# Side-chain swaps in a minibinder against HypA

The target was the hydrogenase maturation nickel metallochaperone HypA from an Acidimicrobiaceae bacterium.

Target sequence: MHEHGIAEELAAAVKRAISGHEGHRVVRIVVEAGAGALERESLDMAFAHASEGTNFANAELVVESAERMYHCLDCGIDFSNADSPNGICPSCKSSETISAPNHEITLKSVEIED

Starting binder sequence: NIKIKLEGDVVYSEGPFAHIFYRGGKKYLLVLIRSKNKLHFREVEIDPDEEEIDVEEVVRKLQ

This is the structural model for those sequences.
């Protein structure tokens, strides 16, 4: 299952991130993902399973949206949805643009109870 | 609480992105590559007479 693999990698990344803090409870984990890169309910279930018995088993999992990246096929510039929410090139106004697929899911931060 | 910020530890990544397009009578391969922990597009002009393009090799050489 796609989300099962993601959940296992996320748990491993969290374990690495909290090295030296294993005696404290993890309260929040922030992940960045492109819209549609994962199904949230499936990830929640898989991560609950992957995190069993750890100090992050009950952490709040926060998924933030990554910026969508575009490339203009007419003038060659890169831009993001912050520069142009509808994907029209902000420089040459071309609609001949392409967006990156949702390539990556990244661990952004871990918050620990002290 | 203590907040540990990370520099974008990748948990999941899909395979390479590649798209062929034409501009100004030339043929290009558009790829998405990672440089210094950031993704960006690169255009690579390709020989329109070339029958096969090894996308993975092109991406590898750019990274």
């Amino acid at each position: 299952m796609h989300e099962h693999g993601i959940a296992e990698e996320l748990a491993a990344a969290v374990k690495r991130a909290i090295s030296g803090h294993e005696g404290h409870r993890v309260v929040r984990i922030v992940v960045e993902a492109g819209a549609g890169a994962l199904e949230r309910e499936s990830l929640d279930m898989a991560f609950a399973h992957a995190s069993e018995g750890t100090n992050f088993a009950n952490a709040e999992l926060v998924v933030e949206s990554a910026e969508r990246m575009y490339h203009c096929l007419d003038c060659g510039i890169d831009f993001s949805n912050a520069d142009s929410p509808n994907g029209i090139c902000p420089s040459c106004k071309s609609s001949e643009t392409i967006s990156a697929p949702n390539h990556e899911i990244t661990l952004k931060s871990v918050e620990i109870e002290d | 609480n203590i907040k540990i910020k990370l520099e974008g530890d990748v948990v999941y990544s899909e395979g390479p992105f590649a798209h062929i397009f034409y501009r100004g009578g030339k043929k290009y391969l558009l790829v998405l590559i990672r440089s210094k922990n950031k993704l960006h597009f690169r255009e690579v002009e390709i020989d329109p007479d070339e029958e096969e393009i090894d996308v993975e090799e092109v991406v590898r050489k750019l990274q």

All structures, and all verdicts on whether binding rose, fell or held steady, were computed rather than measured.

Trial 1. With Ile4His, Leu39Ala and Phe41Asn, the binder was predicted to bind far more weakly than the starting design. Ile4, on the first strand, had paired its backbone with target Val110 and rested against target Ile112. Leu39 had touched target Glu104, while Phe41 had covered target Met69, Tyr70, His71, Asp78 and Ala100. The variant could not be placed reliably, so lost hydrophobic packing was only a plausible cause.

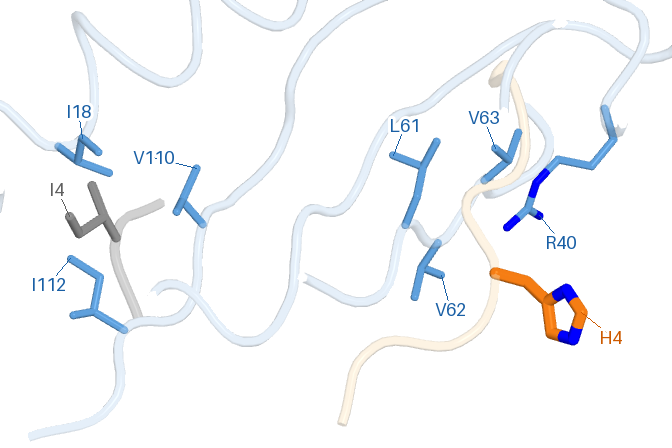
Ile4His overlaid on the earlier pose near target Val110 and Ile112, with the old side chain gray, the new one orange and target residues blue. Only one of the repeated predictions is pictured each time, with dashes for its possible hydrogen bonds; the description keeps to bonds found in a majority of the models.

Trial 2. The predicted effect of Phe21Tyr, Arg23Lys and Leu39Ala was negative. Tyr21 still lay against target Leu73, and Lys23 kept the hydrogen bond to that residue's backbone, but arginine's contact with target Asp74 disappeared. Ala39 no longer reached target Glu104. The two shorter side chains may have covered the surface less well.

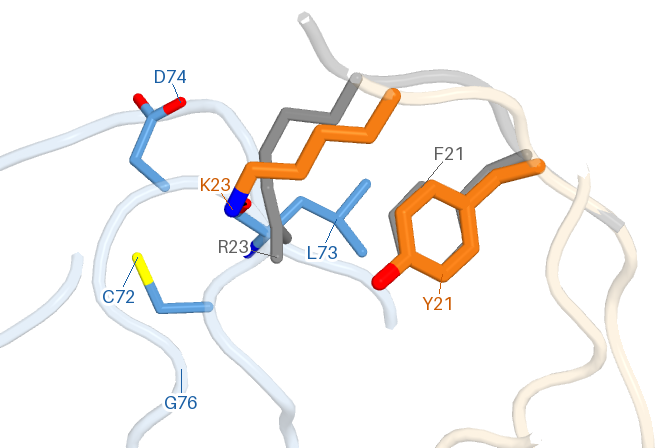
Arg23Lys and Phe21Tyr beside target Leu73 and Asp74.

Trial 3. Leu6Ile, Tyr12Trp and Phe17Tyr were together predicted to be very harmful. Originally, Leu6 had met target Ala17, Leu107 and Lys108; Tyr12 had met target His2, Ile6 and Ile105; and Phe17 had met target Ile98, Pro101 and His103. Altered branching or larger rings may have fitted poorly, but no dependable pose emerged to show this.

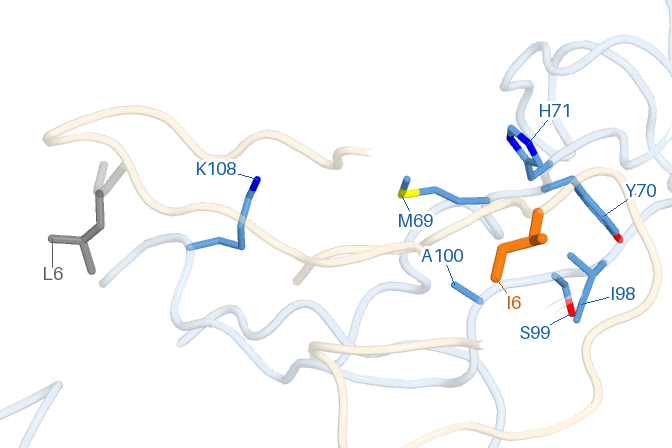
Leu6Ile overlaid on the earlier pose, with target residues including His71, Ile98 and Lys108.

Trial 4. A variant carrying Asn1Gln, Lys5Met and Arg23Trp was predicted to bind more weakly. Gln1 lost asparagine's hydrogen bond to target Glu111, and Trp23 only grazed the target loop at Leu73 and Asp74, where arginine had donated a hydrogen bond. Met5 gained contact with target Ser109, apparently too little to compensate.

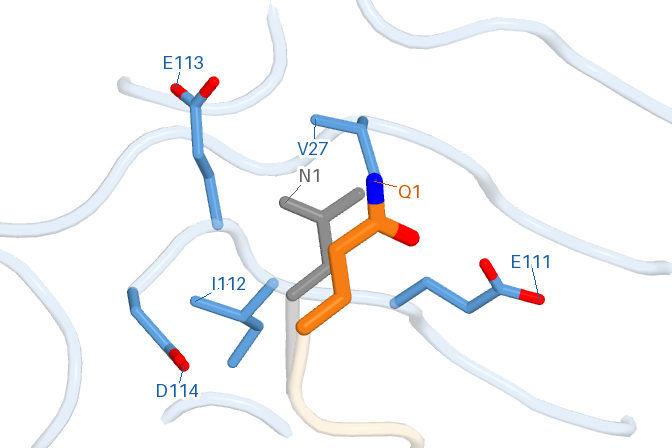
Asn1Gln with target Val27 and Glu111 through Asp114.

Trial 5. Lys5Arg, Phe17Tyr and Phe41Leu had a negative predicted effect. Binder position 5 stayed at the margin, while Tyr17 exchanged target Ile98 and His103 for Ala100. Leu41 retained target His71 and Ala100 but lost Met69 and Tyr70, suggesting that leucine could not span a patch suited to a flat ring.

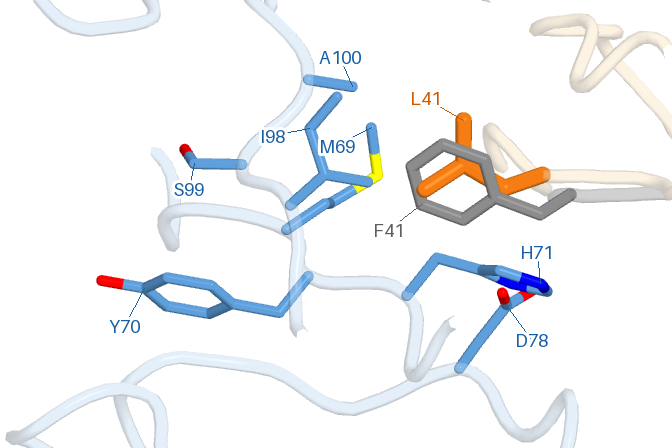
Phe41Leu among target Met69, Tyr70, His71, Asp78 and Ala100.

Trial 6. The combination of Ile4Leu, Leu39Asn and Glu43Trp was predicted to be harmful. Leu4 preserved the backbone pairing but lost contact with target Ile112, and Asn39 let go of target Glu104. Trp43 still touched target His71, without the hydrogen bond that glutamate had made. Any of these losses could have contributed.

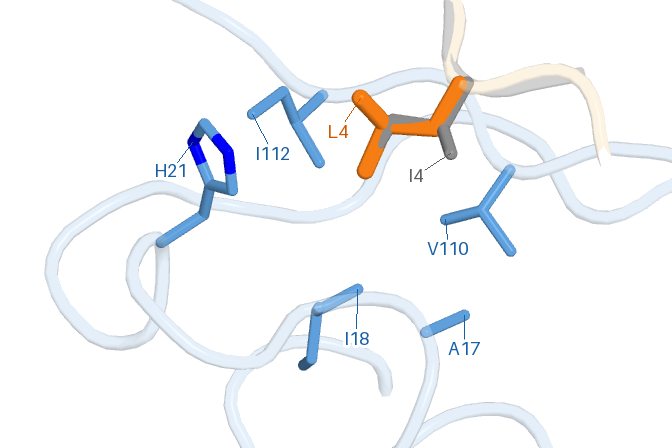
Ile4Leu near target Ile18, Val110 and Ile112.

Trial 7. After Lys3Asn, Leu30His and Leu32His, the design was predicted to bind much more weakly. Lys3 had touched target Ser109, and the two leucines on the fourth strand had rested on target His71 and Ala100, respectively. Polar imidazole rings may have been poor substitutes there, although the variant's placement was too uncertain to tell.

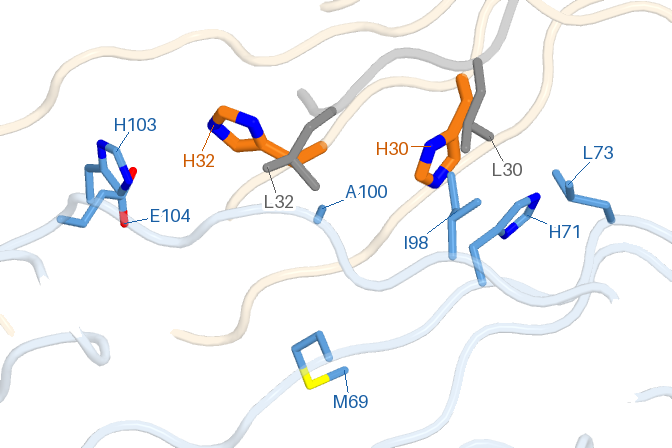
Leu30His and Leu32His with target His71, Ile98 and Ala100.

Trial 8. With Lys3Ile, Asp9Leu and Leu32Gln, the binder was predicted to bind more tightly, and it replaced the starting sequence as the best design so far. Ile3 leaned on target Glu111, whereas lysine had touched Ser109. Leu9 kept the backbone hydrogen bond to target Leu107, and Gln32 largely withdrew from target Ala100. These contacts did not explain the gain. Possibly the strands benefited, since isoleucine favors that conformation and aspartate suits it poorly.

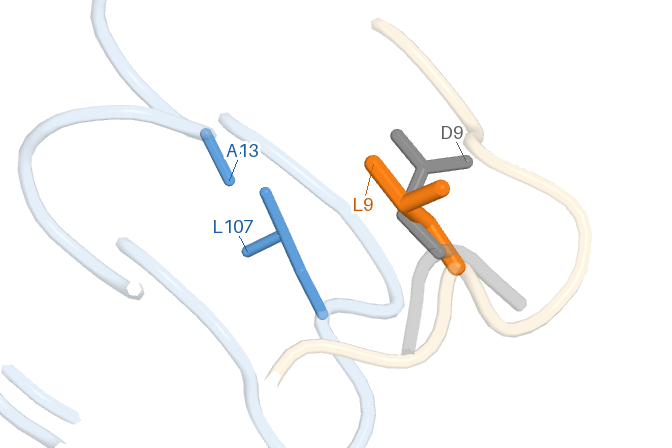
Asp9Leu beside target Ala13 and Leu107.

Trial 9. Adding Lys5Asp, Tyr12Gln and Glu14Asn was predicted to be helpful, and all three joined the best design so far. Asp5 remained peripheral. Gln12 gave up target His2, kept Ile6 and Ile105, and added a hydrogen bond to the backbone of target His103. Where Glu14 had simply rested on that histidine, Asn14 hydrogen-bonded to the backbones of target Pro101, His103 and Glu104. Amides both donate and accept hydrogen bonds, which probably suited this loop. Removing a negative charge near target Glu104 may also have helped.

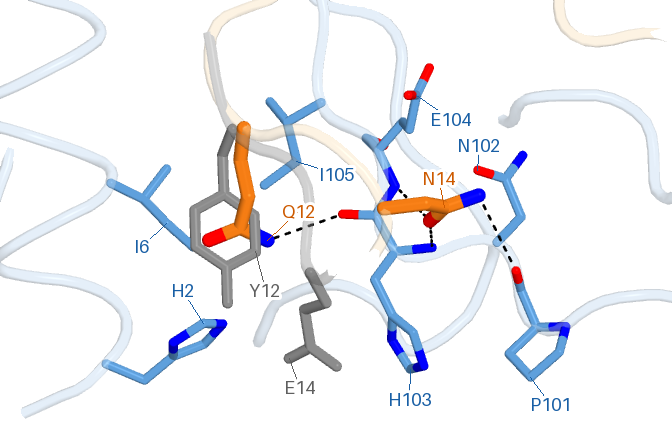
Tyr12Gln and Glu14Asn with target His2, Ile6 and Pro101 through Ile105.

Trial 10. The predicted effect of Val11Ala, Phe17Asn and Arg34Ile on this new design was strongly negative. Val11 had nestled among target Glu9, Leu10, Ile105, Thr106 and Leu107, whereas alanine kept only the backbone bond to Ile105. Asn17 lost the ring's packing against target Ile98, Ala100 and Pro101, and Ile34 could not replace arginine's salt bridge to target Glu104. Packing and charge pairing vanished together, so their costs could not be separated.

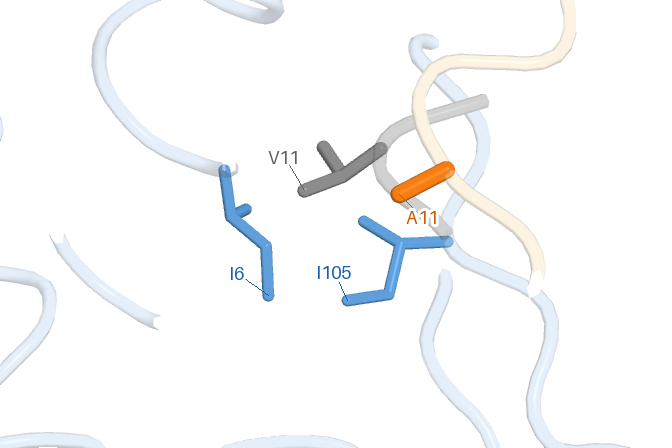
Val11Ala with target Ile6 and Ile105, the old binder overlaid on the new pose.

Trial 11. Ile2Lys, Leu9Val and Asn14Lys yielded a design predicted to bind more weakly. Binder positions 2 and 9 kept their backbone pairing, and Lys2 exchanged contact with target Asp114 for His21 and Ile112. Lys14 merely lay against target His103, and Gln12 also lost its bond to that residue. The dismantled hydrogen-bond network seemed the likeliest cause.

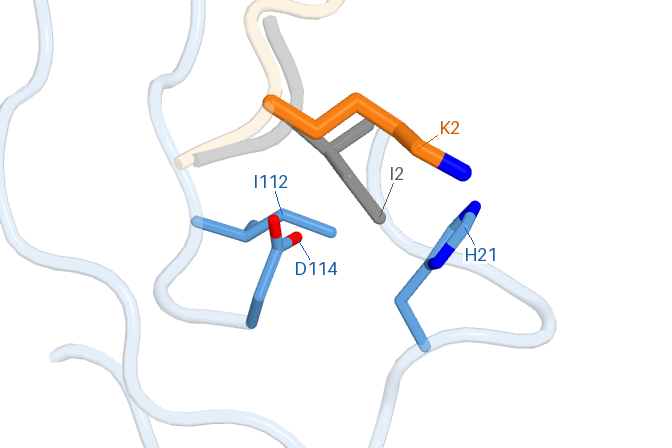
Ile2Lys near target His21, Ile112 and Asp114.

Trial 12. Ile2Arg, Gln12Tyr and Ser13Pro were predicted to be harmless, leaving binding about the same, and were not kept. Arg2 preserved the pairing with target Ile112, and Pro13, like serine, only brushed target Glu104. Tyr12 regained target His2 while losing the bond to His103. This apparently even trade hinted that Asn14 had mattered more than Gln12 in trial 9, though neither was tested alone.

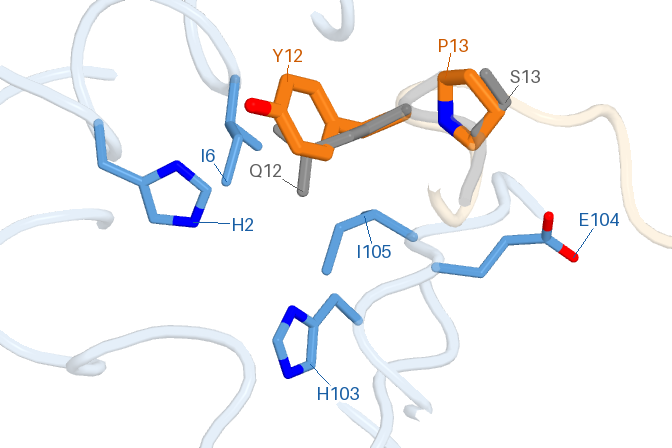
Gln12Tyr and Ser13Pro with target His2, Ile6 and His103 through Ile105.

Trial 13. Introducing Asp5Tyr, Gly8Phe and Arg23Phe was predicted to be harmful. Two marginal positions gained contacts, Tyr5 with target Ser109 and Phe8 with target Ala13 and Leu107. However, Phe23 could not donate arginine's hydrogen bond to target Leu73, and the backbone bond to target Leu107 moved from binder Leu9 to Phe8. The lost bond or the shifted pairing may have outweighed the added packing.

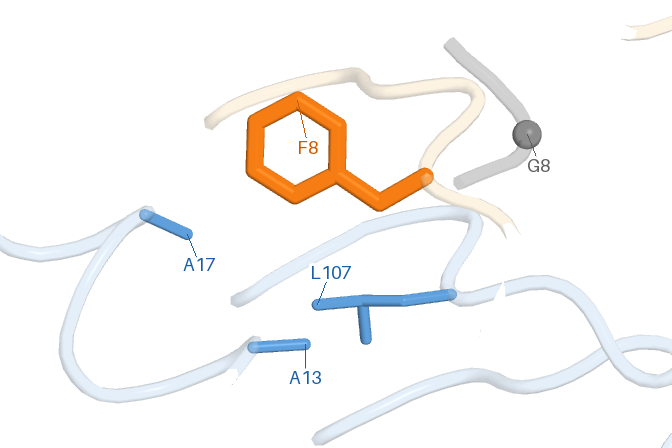
Gly8Phe with target Ala13, Ala17 and Leu107, the old binder overlaid on the new pose.

Trial 14. A design with Leu9His, Phe21Tyr and Phe41Gln was predicted to bind far more weakly. Leu9 had paired with target Leu107, Phe21 had touched target Leu73, and Phe41 had covered the patch around target Tyr70. As in trial 1, an amide at binder position 41 coincided with the absence of a trustworthy pose, consistent with a need for hydrophobic bulk there.

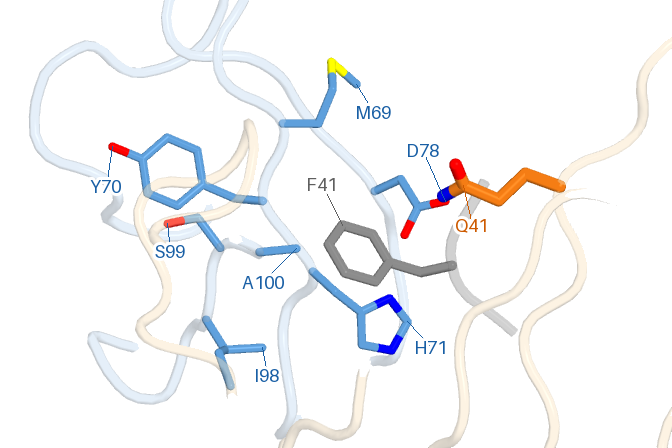
Phe41Gln overlaid on the earlier pose, with target Met69, Tyr70, His71 and Ala100.

Trial 15. For Ser13Asp, Phe21Tyr and Leu30Val, the predicted effect was sharply negative. Tyr21 stayed on target Leu73, while the shorter Val30 touched target Ile98 instead of His71. Asp13 remained at the fringe of target Glu104, where like charges may have repelled. Asn14 also lost a bond to that glutamate, and Arg23 lost contact with target Asp74. These modest changes only partly explained so large a drop.

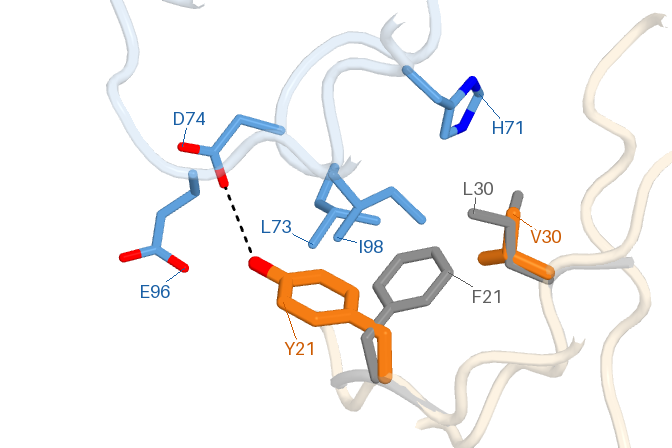
Leu30Val and Phe21Tyr near target His71, Leu73 and Ile98.

Trial 16. Asn1Lys, Asn14His and Phe17Met were predicted to be very harmful. Lys1 replaced a hydrogen bond to target Glu111 with a salt bridge. His14, however, bonded only to target Pro101, losing His103 and Glu104, and Met17 lacked the ring's contact with that proline. The new charge pair apparently could not offset a poorer fit along the target loop.

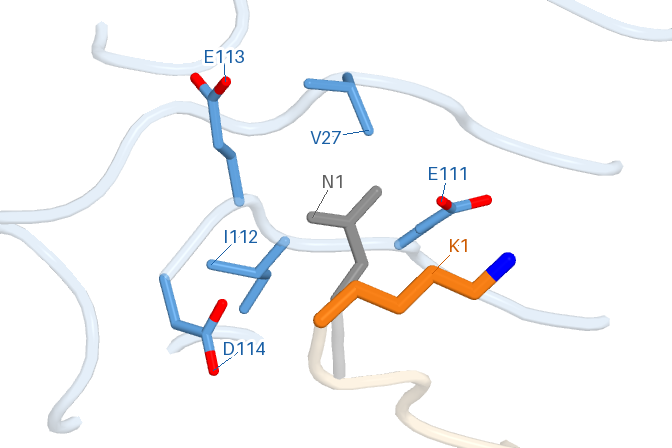
Asn1Lys with target Val27 and Glu111 through Asp114.

The best design overall came from trial 9 and carried Lys3Ile, Lys5Asp, Asp9Leu, Tyr12Gln, Glu14Asn and Leu32Gln. Its interface was modelled with confidence, and it was predicted to bind far more tightly than the starting design.

Final binder sequence: NIIIDLEGLVVQSNGPFAHIFYRGGKKYLLVQIRSKNKLHFREVEIDPDEEEIDVEEVVRKLQ

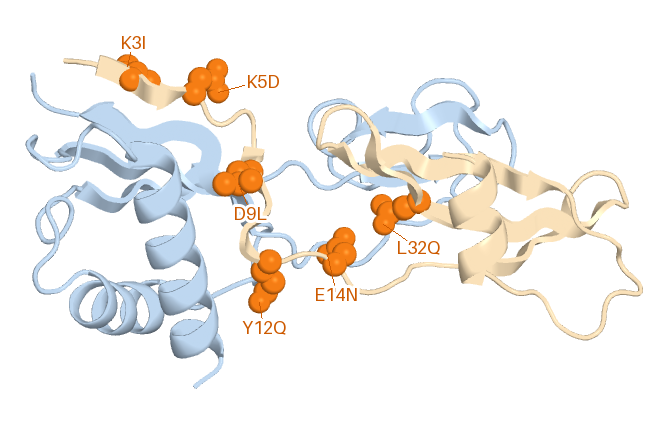
The final complex, with the target pale blue, the binder pale orange and side chains that differ from the start as orange spheres.

The predictions favored a binder whose first two strands paired, backbone to backbone, with target Ile105 through Ile112, supported by hydrophobic packing from binder Ile4, Leu6 and Val11. At the target loop from Pro101 to Glu104, they favored a short amide at binder position 14, with glutamine or tyrosine at 12 and Arg34 supplying a salt bridge. Around target His71, Leu73 and Ala100, they favored phenylalanine at binder positions 17, 21 and 41 and leucine at 30, flanked by hydrogen bonds from Arg23 and Glu43.

Because swaps always came in groups, each preference remained an inference. The predictions argued against shrinking binder Val11, Leu30 or Leu39, putting polar residues at 41, lengthening Asn14, or replacing Arg23 with an aromatic residue. Even the conservative change to tyrosine at binder position 17 or 21 appeared only in designs predicted to bind more weakly.